Substitutions in a minibinder against a bacterial carrier domain-containing protein

Target, a bacterial carrier domain-containing protein: MSADPTLVAGGNLGEVVRQIVADVLMVPVARVQPTTELVMELGAESIDFLDVVFRLEQALGKKIPLSRWGDFVKERLAGQDLASGITTDIVREFAEHEAAVP

Starting binder: SRVELVTRLKPIIRKFAKEGEAESEEEKELGKLLMKGNIDELVKAFLKYVKENYGIDDVSEEDVREILEFVKDDEFWGMFGAKLVRYLLENQ

Predicted complex (target, then binder):
């Protein structure tokens, strides 16, 4: 068998993301759940999210265009408050838009 | 790698991004540039600082710029990043 064990059986992006987040924040993976408040409970900072993105690039083997991500969301905020302006709908729209990019 | 780069730079950046962590006048000036300066000035000052104080001169200016742009916009990325991670964890 010549299968490379580092080619993760990761048809599940969420598990890849969960492990990366746990590694970045130096917490057990069990602490990283969809309902976990990463900033409030685990002390996540903006640079921790950048660390997550770079590790995700490495795992996926492609560069992630952060400036395009920022521009997409900021266009839709139109000067609204960040807390109320970055809604679940905008995040879903972003993720669906990125998934459609070849 | 960019992972190695951010790992090396994160503690250094935290020294001037967090109030009260800066120890030198150079670090205090970096903090001011992060808050009020333009990105070009910040990148130039940061590259000089890490070379002189940590011996780091093997880094891509492009990657350093991207990191510092991210940190400069801390409030946005903190909010967006957390919500994006939650979305990715839920949508398997």
């Amino acid at each position: 068998m010549s299968a490379d064990p580092t080619l993760v059986a990761g048809g599940n992006l969420g598990e890849v993301v969960r492990q990366i987040v746990a590694d970045v924040l130096m917490v057990p993976v069990a602490r990283v759940q969809p309902t976990t408040e990463l900033v409030m409970e685990l002390g996540a900072e903006s640079i921790d999210f950048l660390d997550v993105v770079f590790r995700l690039e490495q795992a996926l083997g492609k560069k992630i265009p952060l400036s395009r991500w920022g521009d997409f969301v900021k266009e839709r905020l139109a000067g609204q408050d960040l807390a109320s302006g970055i809604t679940t709908d905008i995040v879903r729209e972003f993720a669906e838009h990125e998934a459609a990019v070849p | 790698s960019r992972v190695e780069l951010v790992t090396r730079l994160k503690p250094i950046i935290r020294k001037f991004a967090k109030e009260g962590e800066a120890e030198s006048e150079e670090e205090k000036e970096l903090g001011k540039l992060l808050m009020k300066g333009n990105i070009d000035e910040l990148v130039k000052a940061f590259l000089k600082y890490v070379k002189e104080n940590y011996g780091i001169d093997d880094v891509s200016e492009e990657d350093v710029r991207e990191i510092l742009e991210f940190v400069k916009d801390d409030e946005f990325w903190g909010m967006f990043g957390a919500k994006l991670v939650r979305y990715l964890l839920e949508n398997q």

All structures and binding outcomes here are computer predictions, not measurements.

Trial 1. L5I alters a residue of binder helix 1 that has no steady target contact. The substitution is predicted to spare affinity, and the parent is retained. I5 makes no steady contact either, which probably explains the indifference.

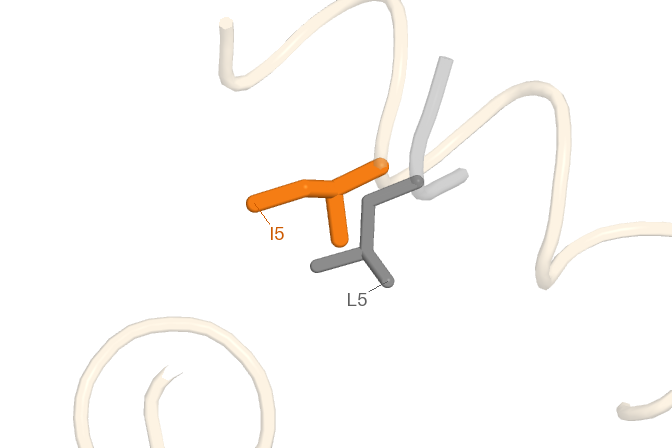
L5I, with the old side chain gray and the new one orange; target residues, blue in the close-ups, are too distant to appear here. In every panel, a dashed line is a polar contact in that particular model; some don't hold up in repeat predictions, and the text doesn't count them.

Trial 2. M79I changes a binder loop residue lying against target L82 and A83. With it, the binder is predicted to bind more tightly, and the variant becomes the parent. I79 keeps these neighbors and adds target I86, so the branched side chain may fit this nonpolar patch better in the current pose.

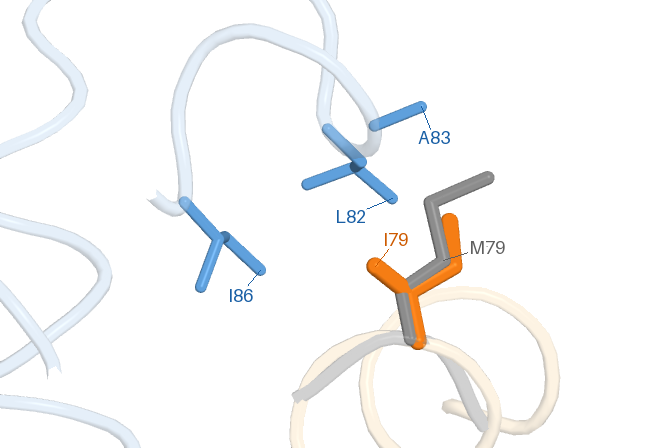
M79I with target L82, A83 and I86.

Trial 3. V85F and R86F alter binder helix 5. V85 rests on target V21, L38 and F49, while R86 hydrogen-bonds to the target P34 backbone and pairs with E37. The modelled grip loosens, and both are discarded. F85 touches target F49 and V52, and F86 merely leans on P34. Crowding at 85 or lost polar bonds at 86 could be responsible.

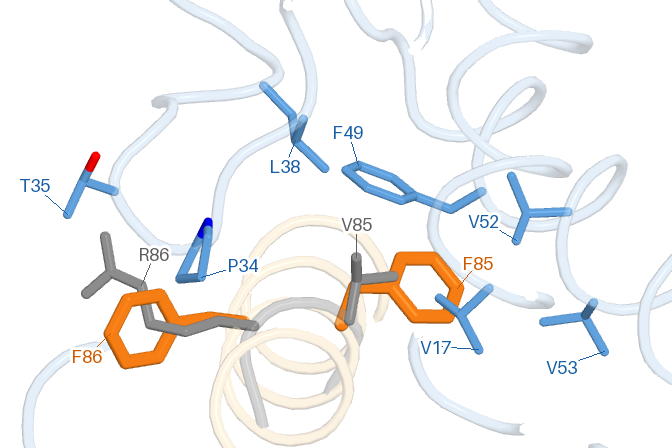
V85F and R86F among target residues including P34, L38, F49 and V52.

Trial 4. V6I enlarges a helix 1 side chain touching target L50, D51 and F54. Predicted binding holds steady, and the parent stays. I6 also reaches target I47, but binder K10 stops packing against target D51, so gain and loss may cancel.

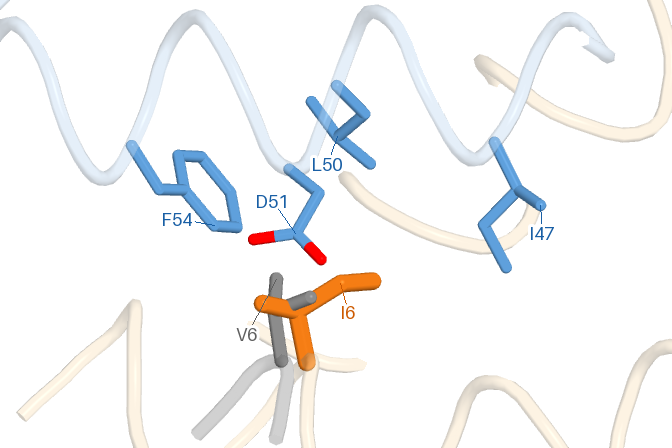
V6I with target I47, L50, D51 and F54.

Trial 5. F70M replaces a helix 4 ring that contacts target S46, F49, L50 and L66. The variant is predicted to be on par with the parent and is not kept. M70 retains only target F49 and L50, suggesting that a flexible nonpolar chain suffices here.

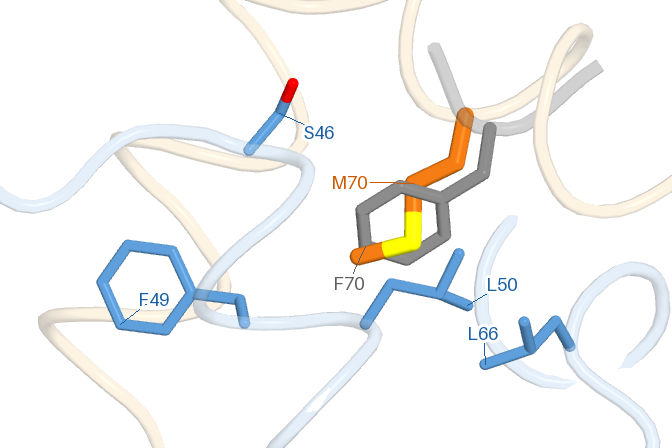
F70M with target S46, F49, L50 and L66.

Trial 6. L84I reshapes a helix 5 residue nestled against target W69 and F94. The substitution compromises predicted affinity and is dropped. I84 loses W69, and neighboring binder K83 loses its hydrogen bond to the target A83 backbone. Branching close to the main chain may keep isoleucine from reaching as leucine does.

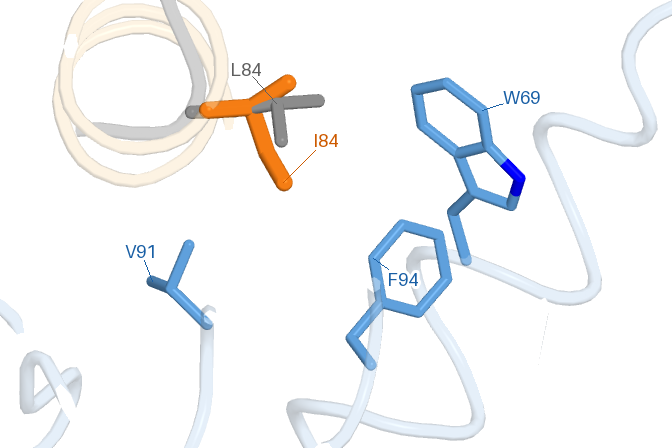
L84I with target W69, V91 and F94.

Trial 7. I13E introduces a charge into helix 1, where isoleucine touches target I47. The resulting binder is expected to bind more loosely, so the parent stands. E13 still touches I47 but sits near target E45. The pose shifts, and binder F70 and V71 lose contacts. Repulsion between the glutamates is a plausible cause.

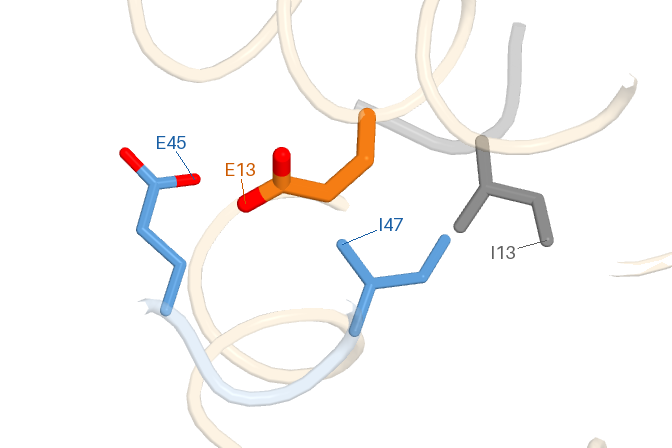
I13E with target E45 and I47, the old binder overlaid on the new pose.

Trial 8. R14H is combined with V85F. Binder R14 forms salt bridges with target E45 and D48, and V85 sits against target V21, L38 and F49. The predicted hold weakens, and neither is kept. H14 hydrogen-bonds to E45 and touches target I47 but forms no salt bridge, while F85 has no steady contact. Both unfavorable pairs include V85F, which casts suspicion on it without isolating it.

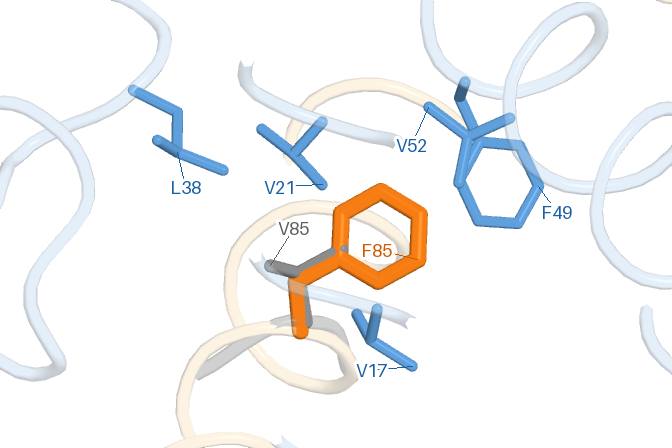
V85F with target V17, V21, L38, F49 and V52.

Trial 9. K83M removes a charge from helix 5, where lysine touches target I86 and hydrogen-bonds to the backbone of A83 and I86. Computed binding is about the same, leaving the parent in place. M83 lies against target I86 and T87, and this packing may offset the lost bonds.

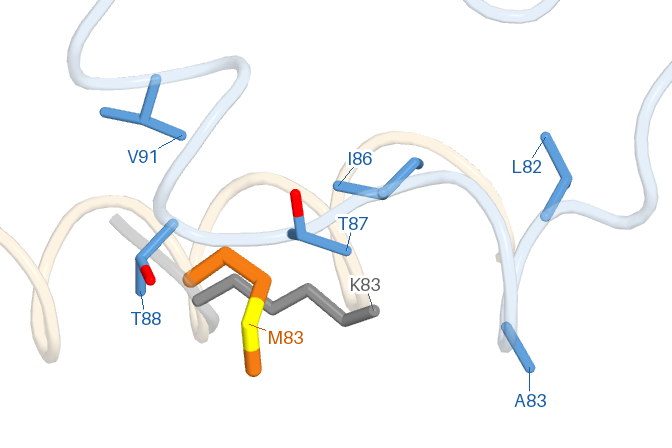
K83M with nearby target residues, including A83, I86 and T87.

Trial 10. V3Y places a ring early in helix 1, where valine contacts target F54 and R55. The variant is predicted to match the parent and is set aside. Y3 keeps both and adds target Q58, so the site apparently accepts bulk without rewarding it.

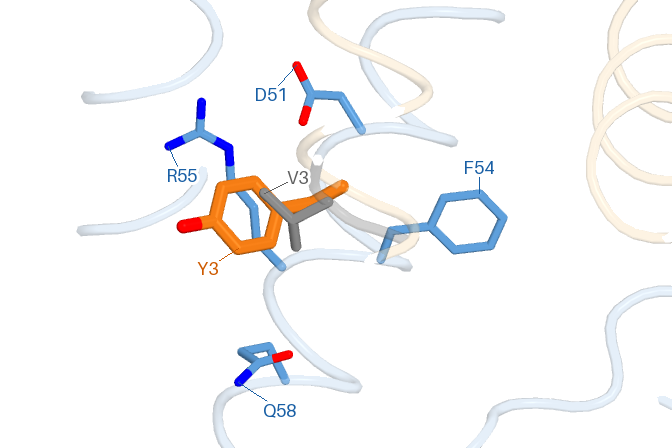
V3Y with target D51, F54, R55 and Q58.

Trial 11. F70M is paired with W77Q. Binder F70 contacts target S46, F49, L50 and L66, and loop residue W77 contacts target W69 and G70. The pair boosts predicted affinity and becomes the parent. M70 touches L50 and L66, while Q77 has no steady contact. The pose shifts, and binder E75 gains a salt bridge with target K74. Because F70M alone was neutral, the gain probably needs W77Q, alone or in combination. Shedding bulk may let the loop settle differently.

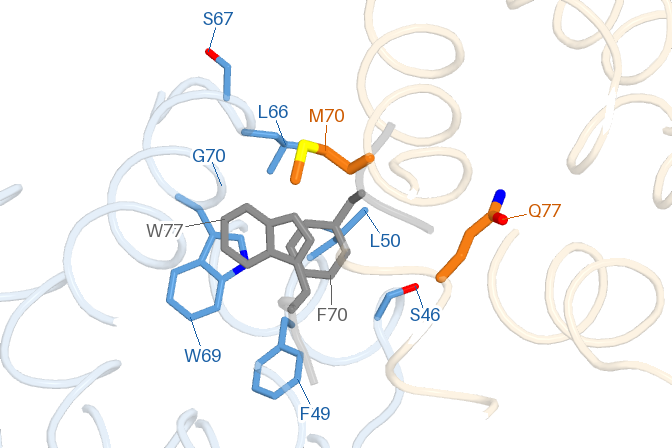
F70M and W77Q with target residues including F49, L50, L66, W69 and G70.

Trial 12. I79M restores the original loop residue, where isoleucine now touches target V39 and L82. The binder is predicted to bind more tightly, and the substitution is carried forward. M79 contacts target V39, E45, S46, F49, L82, A83 and I86, and binder F80 gains target I47. Isoleucine was preferred in trial 2, so the shifted pose seems to offer a pocket better suited to a long, flexible chain.

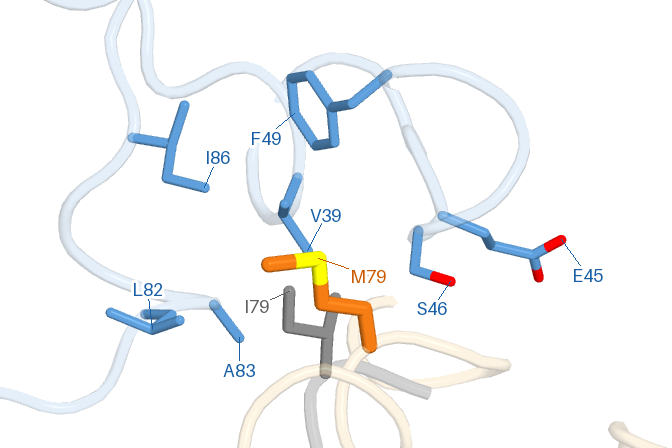
I79M with target V39, E45, S46, F49, L82, A83 and I86.

Trial 13. K83P alters a helix 5 lysine that now touches target M40 and G43 and hydrogen-bonds to the E41 backbone. The modelled grip is unchanged, and the parent is retained. P83 keeps only M40. As with K83M, the lysine's hydrogen bonding appears dispensable.

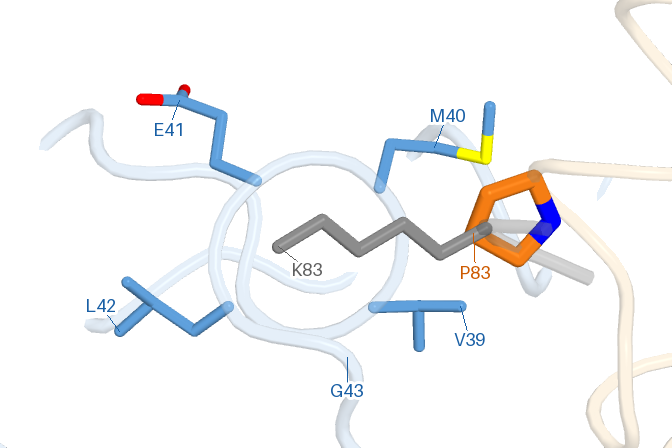
K83P with target V39, M40, E41, L42 and G43.

Trial 14. S1L changes the binder's first residue, which only grazes target Q58. Predicted binding drops sharply, and the substitution is rejected. L1 likewise just brushes Q58. Binder V3 loses Q58 and R2 gains packing against target E57, but these small changes do not explain so large a drop.

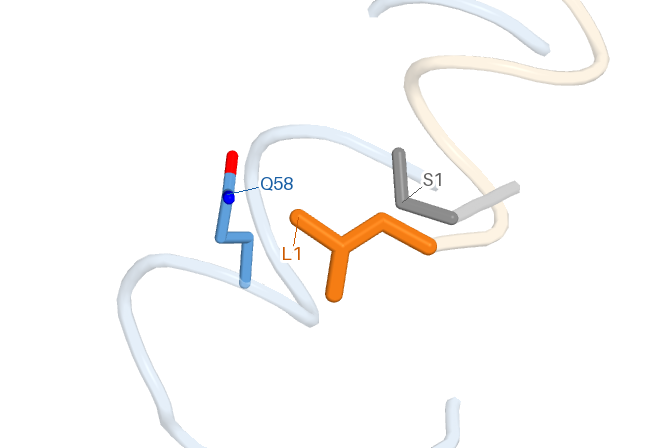
S1L with target Q58.

Trial 15. D73W replaces a binder loop aspartate that forms a salt bridge with target K74. The variant is predicted to bind far more loosely than the parent and is discarded. W73 lies against target G70, V73 and K74, while binder F76 loses G70 and V73. The tryptophan probably displaces a useful ring as well as removing a charge pair.

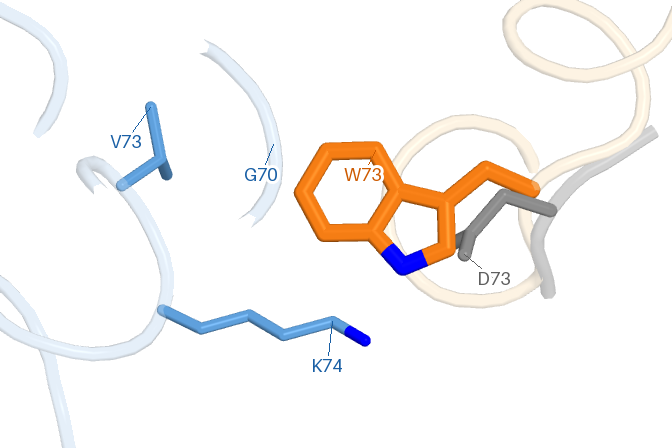
D73W with target G70, V73 and K74.

Trial 16. V3D puts an acid in helix 1, where valine touches target F54, R55 and Q58. The substitution severely compromises predicted affinity and is not kept. D3 retains F54 and R55 but forms no salt bridge with the arginine. Since tyrosine was tolerated in the earlier pose, the likely problem is an uncompensated charge against the F54 ring.

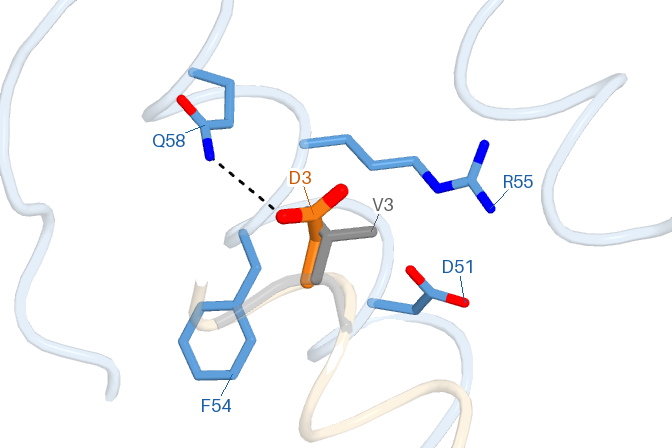
V3D with target D51, F54, R55 and Q58.

Trial 17. F76P replaces a binder loop ring lying on target G70, V73, K74 and L82. The binder is expected to bind much more loosely, and the parent stands. P76 has no steady contact, and binder D73 and E75 both lose their salt bridges with target K74. Losing the ring and constraining the backbone probably unseat this stretch of loop.

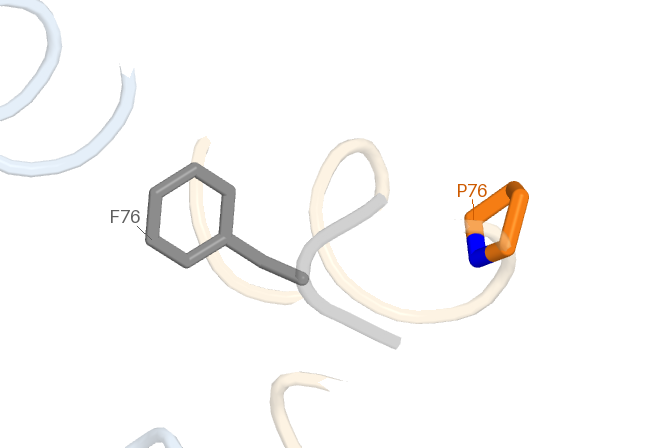
F76P, the old binder overlaid on the new pose, with no target residue near enough to draw.

The best design comes from trial 12 and differs from the start by F70M and W77Q, position 79 having returned to methionine. It is predicted to bind far better than the start, with a confidently modelled interface.

Final binder: SRVELVTRLKPIIRKFAKEGEAESEEEKELGKLLMKGNIDELVKAFLKYVKENYGIDDVSEEDVREILEMVKDDEFQGMFGAKLVRYLLENQ

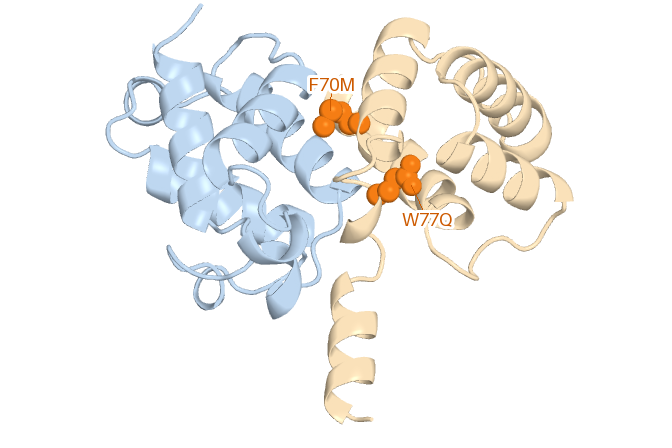
The final complex, with the target pale blue, the binder pale orange and side chains that differ from the start as orange spheres.

The predictions favor nonpolar side chains along the target's I47, L50, F54 and L66 surface, supplied by binder V3, V6, I67 and M70. Beside these, binder K10, R14 and K18 pair with the acidic target residues E45, D48 and D51, although no trial tests these basic residues singly. In the binder loop, the predictions favor an aromatic F76 against target G70, V73 and L82, with acidic D73 and E75 facing target K74. They also favor glutamine at 77 alongside M70 and, in the resulting pose, a flexible M79 reaching toward target V39, F49 and I86.

Binder positions 5 and 83 tolerate the changes tried. The predictions disfavor acids at 3 and 13, tryptophan at 73, proline at 76 and, for unclear reasons, leucine at 1. In the earlier pose they also disfavor isoleucine at 84 and both pairs containing phenylalanine at 85. Added contacts alone do not ensure better predicted binding, and a side chain's merit can reverse when the pose changes.